The target was a bacterial putative pre-16S rRNA nuclease.

Target sequence: MIKTVLGFDFGTKYIGVAVGYTSPLMAQPLTSLIAQKGEPPWKEIDTLIKTWSPDALIVGMPLNMDGSEQPMTQSAGLFSENLKQRFHLPIFAVDERLTTIEARARLFSSGGYKALQKKAIDSVSAQLIVEMWLESTRYE

Starting minibinder sequence: SLEEVEANFERFNAMIKAGFEELKDRYSKKEAKEARQRIARGAYKYHAEIYKERSEKAYEIVLRHGKEILEWLEKQ

The two are predicted to dock like this:
């Protein structure tokens, strides 16, 4: 039974992170990680997983609007494979088209232009990824 | 910068409080409190571990904000 998840909005420079619970149903942005020289910060990710003990990991899949893959899609896939190899947890992909646009809208509505910091946008995008996954599991 | 660290955790704690109010509308007050306490404890445990080795001043900011939000939640 999946009770706690971590969600990732993968990027080669920044990785947004959020946590989600299936009961009560909610998601919360946590942080934005900095990838050094294109490498995910695996020590910080290990700390996240040790802290939260998630039952599964959710990774956003950055597809083109027509559903086709782009170079970042392949990088997100590699990140997912690395998560699986390192942590041996179930990995779920979520189509993340438009999540950055919605994240910016949520932050702007709560705090104007000053709330539109890159790290905040990344972590709220991860929250949306988790929310989309949680919503999909409610009807299955 | 330390100012960015302060602003980040002020925003994070505001999100914790807002999430409590939202959950309180859908769940019992006790359930909402416990869920937000779980998030706050986990988040501040993580950030404390990260900043402990990087910056004594940022670490102190993290501990202060963590104490503030957990005290606020306990009073709810």
């Amino acid at each position: 039974m999946i009770k706690t998840v971590l969600g990732f909005d993968f990027g080669t420079k920044y990785i947004g992170v959020a946590v989600g619970y299936t009961s009560p149903l909610m998601a919360q942005p946590l942080t934005s990680l900095i990838a050094q020289k294109g490498e995910p910060p695996w020590k910080e990710i290990d700390t996240l997983i040790k802290t939260w003990s998630p039952d599964a990991l959710i990774v956003g899949m950055p597809l083109n609007m027509d559903g086709s893959e782009q170079p970042m899609t392949q990088s997100a896939g590699l990140f997912s494979e690395n998560l699986k190899q390192r942590f041996h947890l179930p990995i779920f992909a979520v189509d993340e088209r438009l999540t950055t646009i919605e994240a910016r809208a949520r932050l702007f509505s709560s705090g104007g232009y000053k709330a539109l910091q890159k790290k905040a946008i990344d972590s709220v995008s991860a929250q949306l990824i988790v929310e989309m996954w949680l919503e999909s599991t409610r009807y299955e | 910068s330390l100012e960015e660290v302060e602003a980040n955790f002020e925003r994070f704690n505001a999100m914790i409080k807002a999430g409590f109010e939202e959950l309180k509308d859908r769940y019992s007050k006790k359930e909402a409190k416990e869920a937000r306490q779980r998030i706050a404890r986990g988040a501040y445990k993580y950030h404390a571990e990260i900043y402990k080795e990087r910056s004594e001043k940022a670490y102190e900011i993290v501990l202060r904000h963590g104490k503030e939000i957990l005290e606020w939640l306990e009073k709810q």

All structures were computed rather than measured, so every effect on binding is a prediction.

## Candidate 1: I39F+Y46F

Both mutations lay in helix 2 of the starting binder. Ile39 had rested against target Tyr21, Met26, Gln28 and Trp52, and Tyr46 against target Thr31, Thr47 and Leu48. The I39F+Y46F substitution greatly enhanced predicted affinity, and this candidate became the running best.

Phe39 reached target Val19 and Leu30 while giving up Met26, and Phe46 kept the tyrosine's partners. The ring at position 39 probably filled the hydrophobic face of the target's strands better, although this pair alone could not apportion the credit.

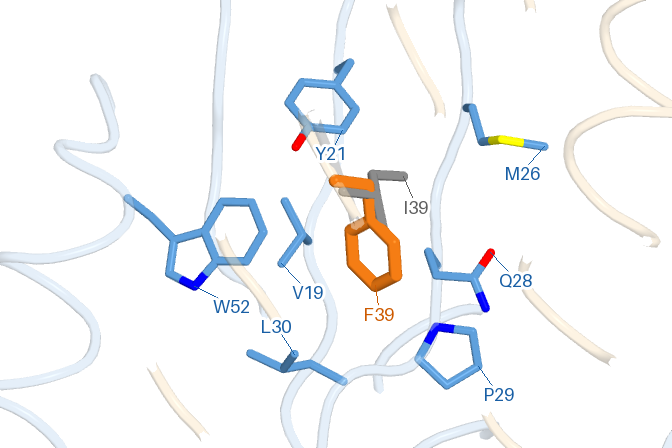
I39F is shown with the old side chain in gray, the new one in orange, and target residues including Val19, Tyr21, Leu30 and Trp52 in blue. These views use one predicted model apiece and draw its polar contacts as dashes; the description keeps to bonds found in a majority of the models.

## Candidate 2: R26K+R54K

Binder Arg26, in helix 1, had hydrogen-bonded to the backbone of target Leu25, while Arg54, in helix 2, had formed a salt bridge with target Glu44. The predicted outcome of R26K+R54K was no real change in binding, and the running best stood.

Lys54 preserved the charge and the salt bridge. Lys26 made no lasting contact, suggesting that the arginine's hydrogen bond contributed little.

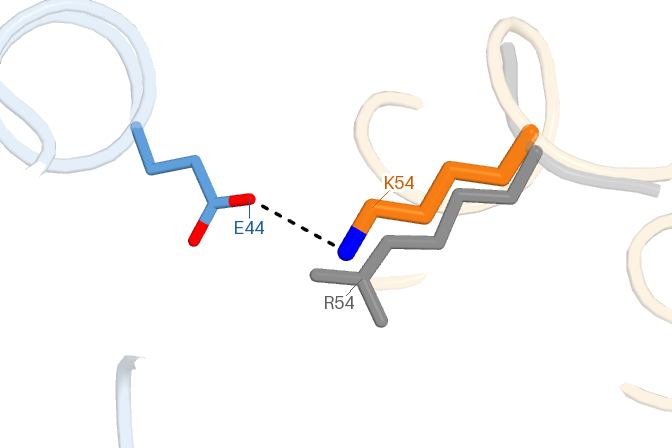
R54K is shown beside target Glu44.

## Candidate 3: D25K

Asp25, in binder helix 1, had made no persistent contact with the target. Introducing D25K left predicted affinity about the same, and the mutation was not retained. Lys25 also had no stable partner, which probably explained why the charge reversal was tolerated.

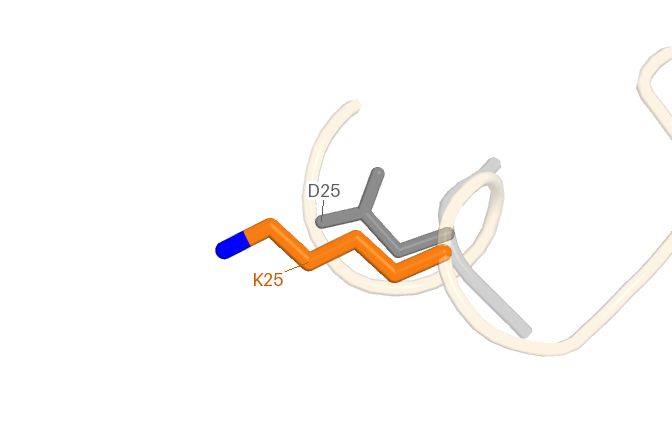
D25K is shown with no target residue near enough to draw.

## Candidate 4: Y27F

Tyr27, in the loop between the binder's helices, had lain against target Pro24 and hydrogen-bonded to the Leu25 backbone. The Y27F substitution sharply reduced predicted affinity and was discarded.

Phe27 kept the proline contact without the hydrogen bond. Farther away, binder Phe39 left target Tyr21, and binder His47 lost its hydrogen bond to the backbone of target Leu30. These wider changes may have mattered, but the local contacts did not explain so large a loss.

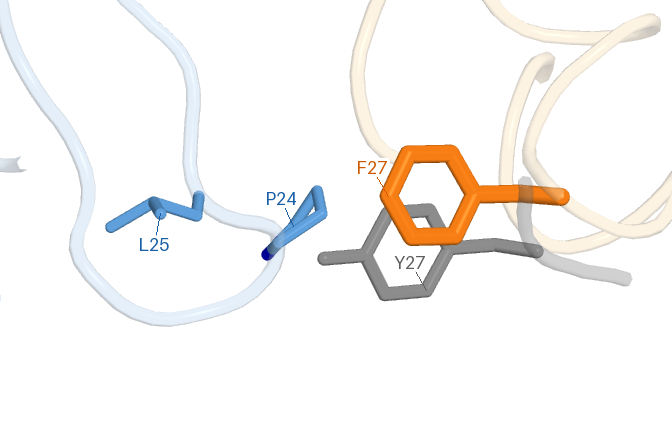
Y27F is shown with target Pro24 and Leu25.

## Candidate 5: L23M+F39N

Binder Leu23, in helix 1, had touched target Pro24 and Met26, while Phe39 had covered target Val19, Tyr21, Gln28, Leu30 and Trp52. The outcome of L23M+F39N was a large loss of predicted binding, so the running best was unchanged.

The binder could not be placed reliably on the target. A small polar amide would be expected to suit this largely hydrophobic patch poorly, though the candidate did not separate the two mutations.

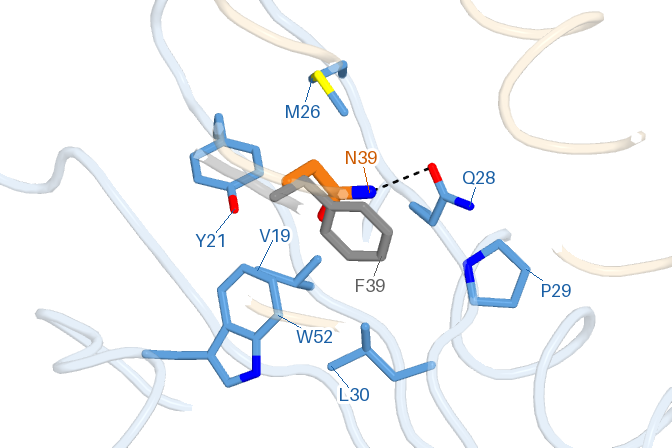
F39N is shown with target residues including Val19, Tyr21, Leu30 and Trp52.

## Candidate 6: A43L

Ala43, in binder helix 2, had only grazed target Leu30 and Trp52. Introducing A43L lowered predicted affinity steeply, and alanine was kept.

Leu43 made contact with target Leu30, but binder Arg38 and Phe39 both left target Tyr21, and binder Arg36 lost its hydrogen bond to target Gln28. The larger side chain probably acted as a wedge where the helix needed to lie close.

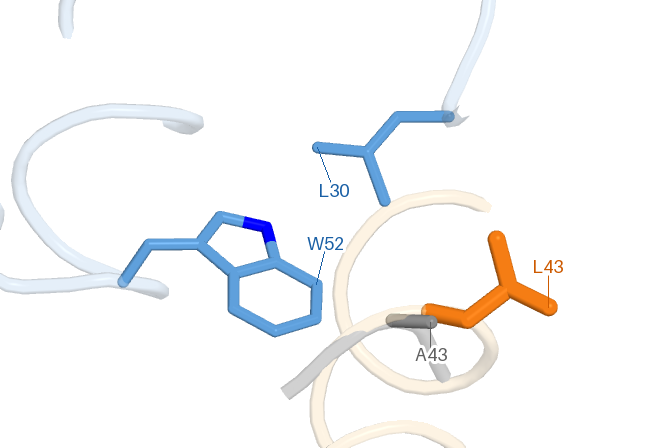
A43L is shown next to target Leu30 and Trp52.

## Candidate 7: L23M

Binder Leu23, which had contacted target Pro24 and Met26, was now mutated alone. The L23M substitution enhanced predicted affinity and was carried into the running best.

Met23 kept both partners. Binder Met15 gained contact with target Gln28, Arg38 hydrogen-bonded to target Thr4, and the Phe39 backbone bonded to target Tyr21, although Arg26 released target Leu25. The flexible methionine may have let both helices settle more favorably. The result also pointed to F39N as the damaging mutation in candidate 5.

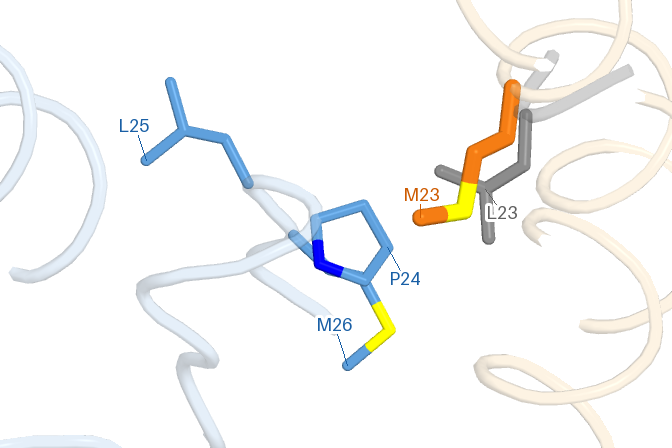
L23M is shown with target Pro24, Leu25 and Met26.

## Candidate 8: R11I+R36M

In the running best, Arg11 of helix 1 had only brushed target Gln117, while Arg36 of helix 2 had lain on target Met26 and hydrogen-bonded to Gln28. The predicted outcome of R11I+R36M was a gain in binding, and both mutations were carried forward.

Ile11 settled against target Gln117, and Met36 against target Met26 and Gln28. Binder Arg26 regained its backbone hydrogen bond, while Met15 left target Gln28. Nonpolar side chains cost less to bury than arginine, which may have helped, but neither mutation was tested alone.

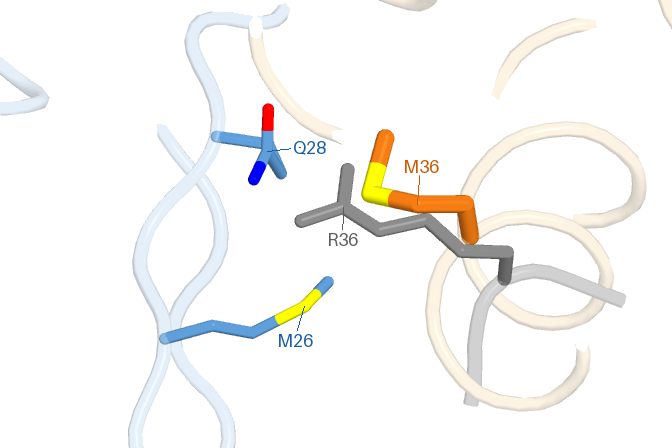
R36M is shown beside target Met26 and Gln28.

## Candidate 9: A43E+F46L

Binder Ala43 had made slight contact with target Leu30 and Trp52, and Phe46 had nestled among target Leu30, Thr31, Thr47, Leu48 and Thr51. Introducing A43E+F46L greatly lowered predicted affinity, and the pair was dropped.

No dependable bound arrangement emerged. Glutamate may have forced bulk and charge into a tight nonpolar space, and leucine may have covered less surface than the ring; their separate effects were unresolved.

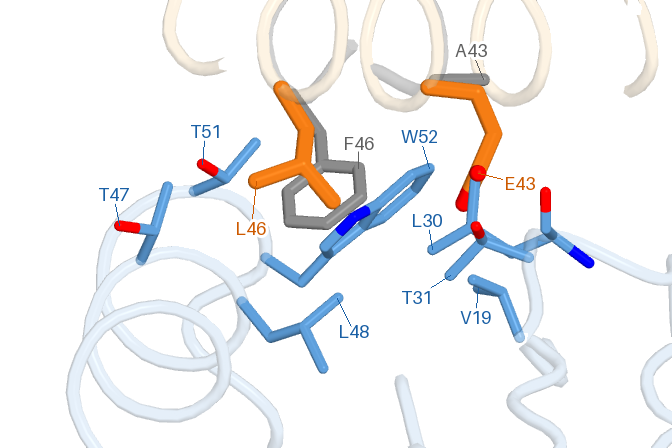
A43E+F46L is laid onto the earlier design's pose, with target residues including Leu30, Thr47, Leu48 and Trp52.

## Candidate 10: G19L+Y51F

Binder Gly19, in helix 1, had scarcely reached target Gln28, and Tyr51, in helix 2, had skimmed target Lys119. The G19L+Y51F substitution reduced predicted affinity and was not adopted.

Leu19 contacted target Met26 and Gln28, whereas Phe51 had no regular partner. Binder Met15 gained a backbone hydrogen bond to target Gln28 but left Pro29; binder Met36 and Arg26 lost target Met26 and Leu25, respectively. The added leucine may have crowded its neighbors.

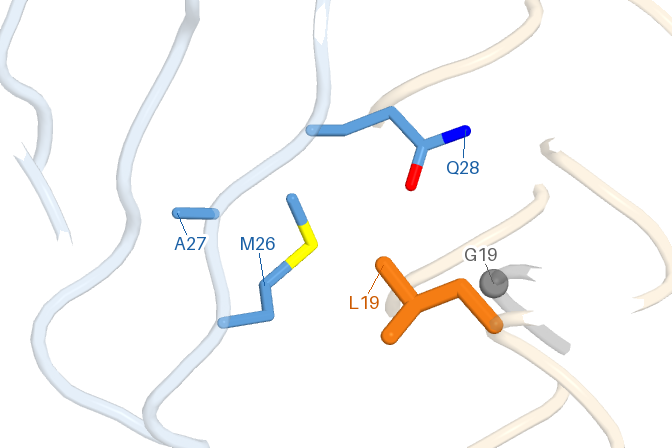
G19L is shown with target Met26, Ala27 and Gln28.

## Candidate 11: F46N

Binder Phe46 had bridged the target's strand residues Leu30 and Thr31 and its helical residues Thr47, Leu48 and Thr51. The outcome of F46N was a loss of predicted binding, and phenylalanine stayed.

Asn46 still touched target Leu48 and Thr51, and it hydrogen-bonded to Thr51 and Trp52. However, binder Lys45, Glu49 and Ile50 lost target Thr51, Thr47 and Glu44, respectively. The new polar bonds apparently did not repay the packing lost along helix 2.

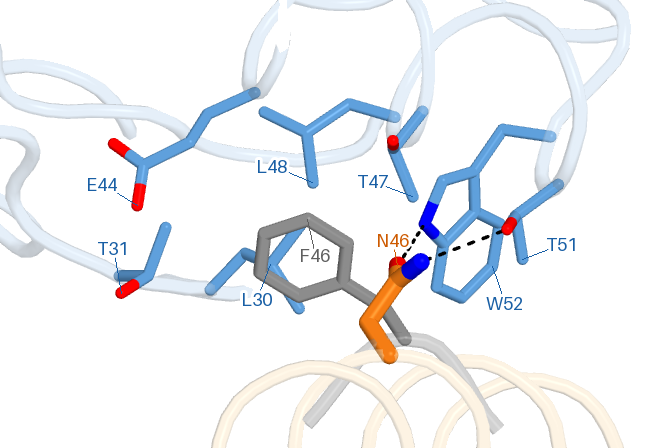
F46N is shown with target residues including Leu48, Thr51 and Trp52.

## Candidate 12: Y51F

Binder Tyr51, with its marginal contact to target Lys119, was next mutated alone. Introducing Y51F kept predicted affinity about level, and the running best did not change.

Phe51 formed no consistent contact, so the hydroxyl appeared dispensable. By inference, G19L was the likelier source of the loss in candidate 10.

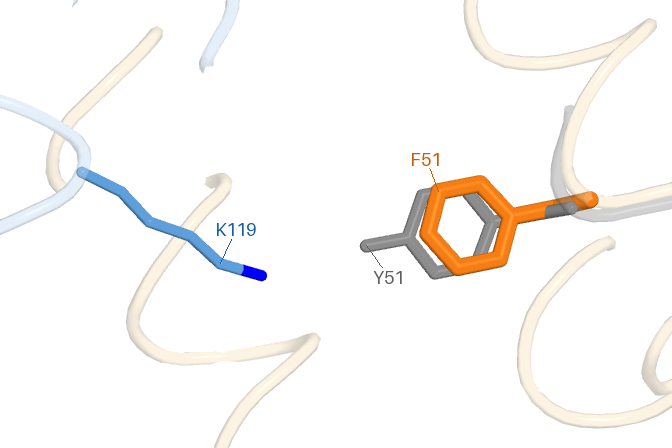
Y51F is shown near target Lys119.

## Candidate 13: F46M

The ring of binder Phe46 had contacted target Leu30, Thr31, Thr47, Leu48 and Thr51. The F46M substitution strongly reduced predicted affinity and was set aside.

Met46 held target Leu30, Thr31 and Leu48 but not Thr47 or Thr51. Binder Ala43 gained firmer contact with target Trp52, while binder Lys45, Glu49 and Ile50 again lost contacts on the target's helix. Hydrophobicity alone thus seemed insufficient, and the ring's broad, rigid shape probably mattered.

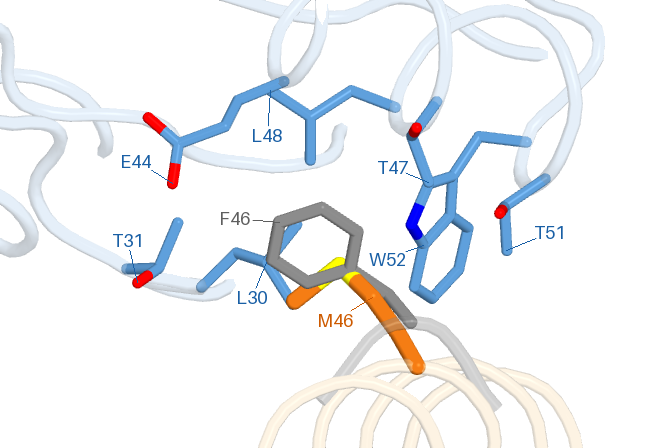
F46M is shown with target residues including Leu30, Thr31, Thr47, Leu48 and Thr51.

## Candidate 14: F39I

Binder Phe39 had by now spanned target Val19, Tyr21, Met26, Gln28, Leu30 and Trp52, with its backbone hydrogen-bonded to Tyr21. The predicted outcome of F39I, a return to the starting residue, was a loss of binding, so Phe39 remained.

Ile39 lacked the contact with target Leu30 and the backbone bond. Nearby contacts rearranged, with binder Arg38 bonding to target Tyr21 and binder Met36 leaving target Met26. This reversal isolated a benefit of phenylalanine, plausibly its longer reach across the patch.

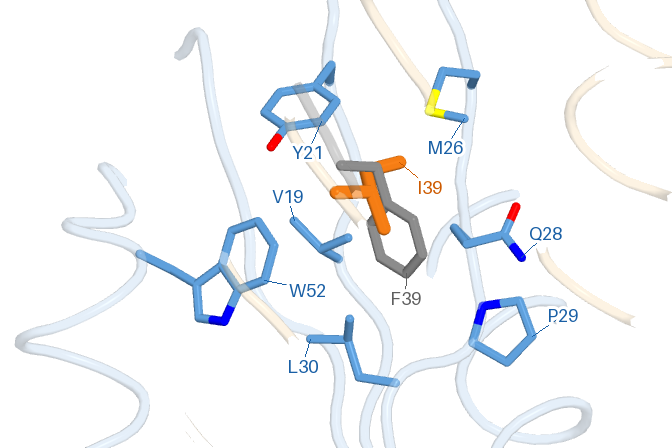
F39I is shown with target residues including Val19, Tyr21, Leu30 and Trp52.

## Candidate 15: A43L+K45H

In binder helix 2, Ala43 had lightly touched target Leu30 and Trp52, and Lys45 had leaned on target Thr51. Introducing A43L+K45H lowered predicted affinity by a wide margin, and neither mutation was kept.

Leu43 met target Leu30, and His45 retained target Thr51. Helix 1 gained contacts, but binder Phe39 lost its hydrogen bond to target Tyr21, and Phe46 lost target Thr51. Since A43L alone had been harmful, crowding at position 43 was the simplest explanation.

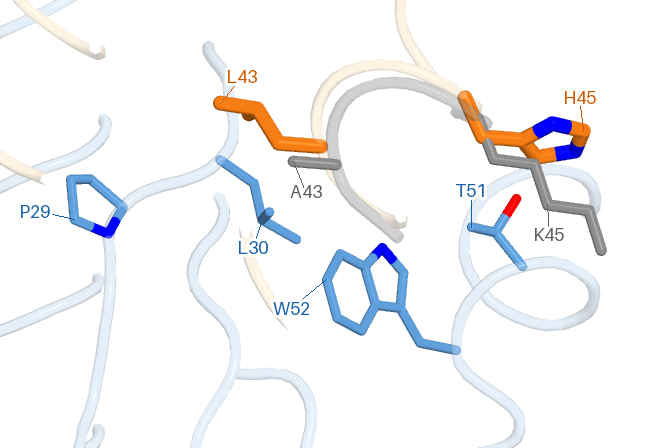
A43L+K45H is shown with target Pro29, Leu30, Thr51 and Trp52.

## Candidate 16: Y27L

The binder's loop residue Tyr27 had contacted target Pro24 and hydrogen-bonded to the Leu25 backbone. The Y27L substitution was roughly neutral with respect to predicted affinity, and the running best kept tyrosine.

Leu27 stayed on the proline without the hydrogen bond, and binder Met36 lost target Met26. Neither the bond nor the ring therefore appeared essential. Y27F had been made in an earlier background, and the contacts did not establish why it fared so much worse.

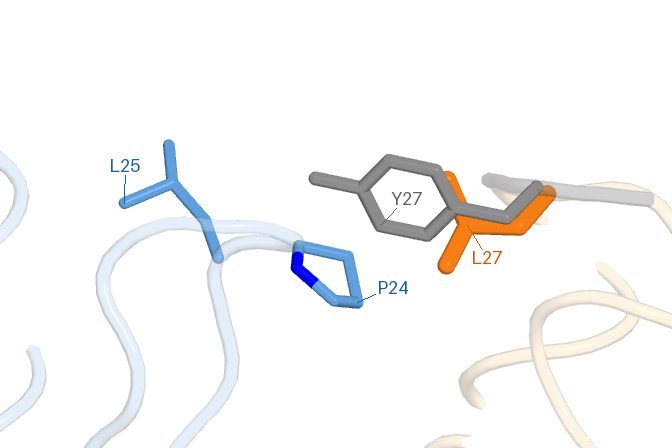
Y27L is shown beside target Pro24 and Leu25.

## Candidate 17: M23Y+F46Q

Binder Met23 had rested on target Pro24 and Met26, and Phe46 on target Leu30, Thr31, Thr47, Leu48 and Thr51. The outcome of M23Y+F46Q was a large loss of predicted binding, and the pair was rejected.

Tyr23 kept target Met26, left Pro24 and hydrogen-bonded to the backbone of target Ala27. Gln46 retained only target Leu48 and bonded to Trp52, while binder Glu49 and Ile50 lost contacts. The pattern resembled F46N, suggesting a cost of removing the ring, but M23Y may also have contributed.

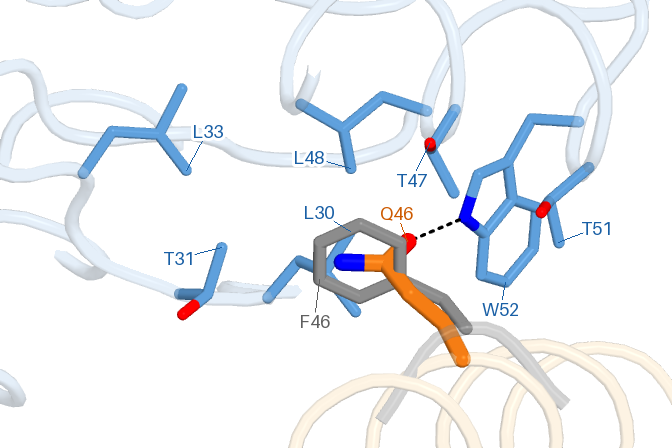
F46Q is shown with target residues including Leu30, Leu48 and Trp52.

## Candidate 18: M15I+F46V

Binder Met15, in helix 1, had lain against target Pro29, while Phe46 had linked target Leu30 and Thr31 with Thr47, Leu48 and Thr51. Introducing M15I+F46V sharply lowered predicted affinity, leaving the running best in place.

Ile15 kept target Pro29 and added Leu107. Val46 reached only target Leu48 and Thr51, and binder Lys45 and Ile50 lost target Thr51 and Thr47, respectively. Valine was probably too short to span the site, although its effect was not isolated.

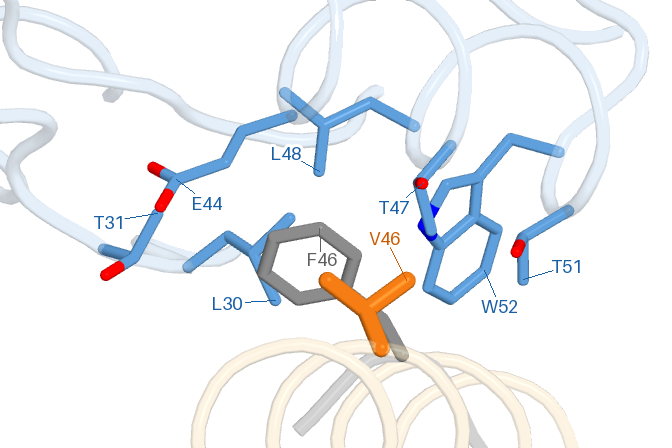
F46V is shown with target residues including Leu30, Thr47, Leu48 and Thr51.

## Overall best design and the target's preferences

Candidate 8 was the best design overall. It carried R11I+L23M+R36M+I39F+Y46F and was predicted to bind far better than the start, with a confidently modeled interface.

Final sequence: SLEEVEANFEIFNAMIKAGFEEMKDRYSKKEAKEAMQRFARGAYKFHAEIYKERSEKAYEIVLRHGKEILEWLEKQ

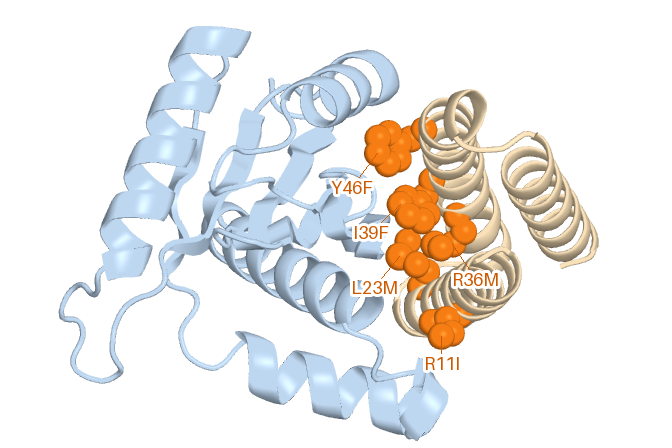
The final complex is shown with the target in pale blue, the binder in pale orange, and side chains that differ from the start as orange spheres.

The predictions favored an interface carried by two phenylalanines on binder helix 2. Phe39 covered the target's strands and Trp52, and Phe46 joined target Leu30 and Thr31 to the adjacent helix. Every candidate that replaced either ring with an aliphatic, sulfur-containing or polar side chain did worse, even when new hydrogen bonds formed. Between the rings, the models preferred a small alanine at position 43.

Around this core, they favored methionine at binder position 23, against target Pro24 and Met26, and the nonpolar pair Ile11 and Met36 over arginines. Binder Arg38, His47 and Arg54 supplied polar links to target Thr4, the Leu30 backbone and Glu44, respectively, though their individual worth was untested. Binder positions 25, 26, 51 and 54 tolerated the mutations tried, and position 27 accepted leucine but, in an earlier background, not phenylalanine. Above all, the predictions argued against losing the rings at positions 39 and 46, and against adding bulk at position 43 and probably at position 19.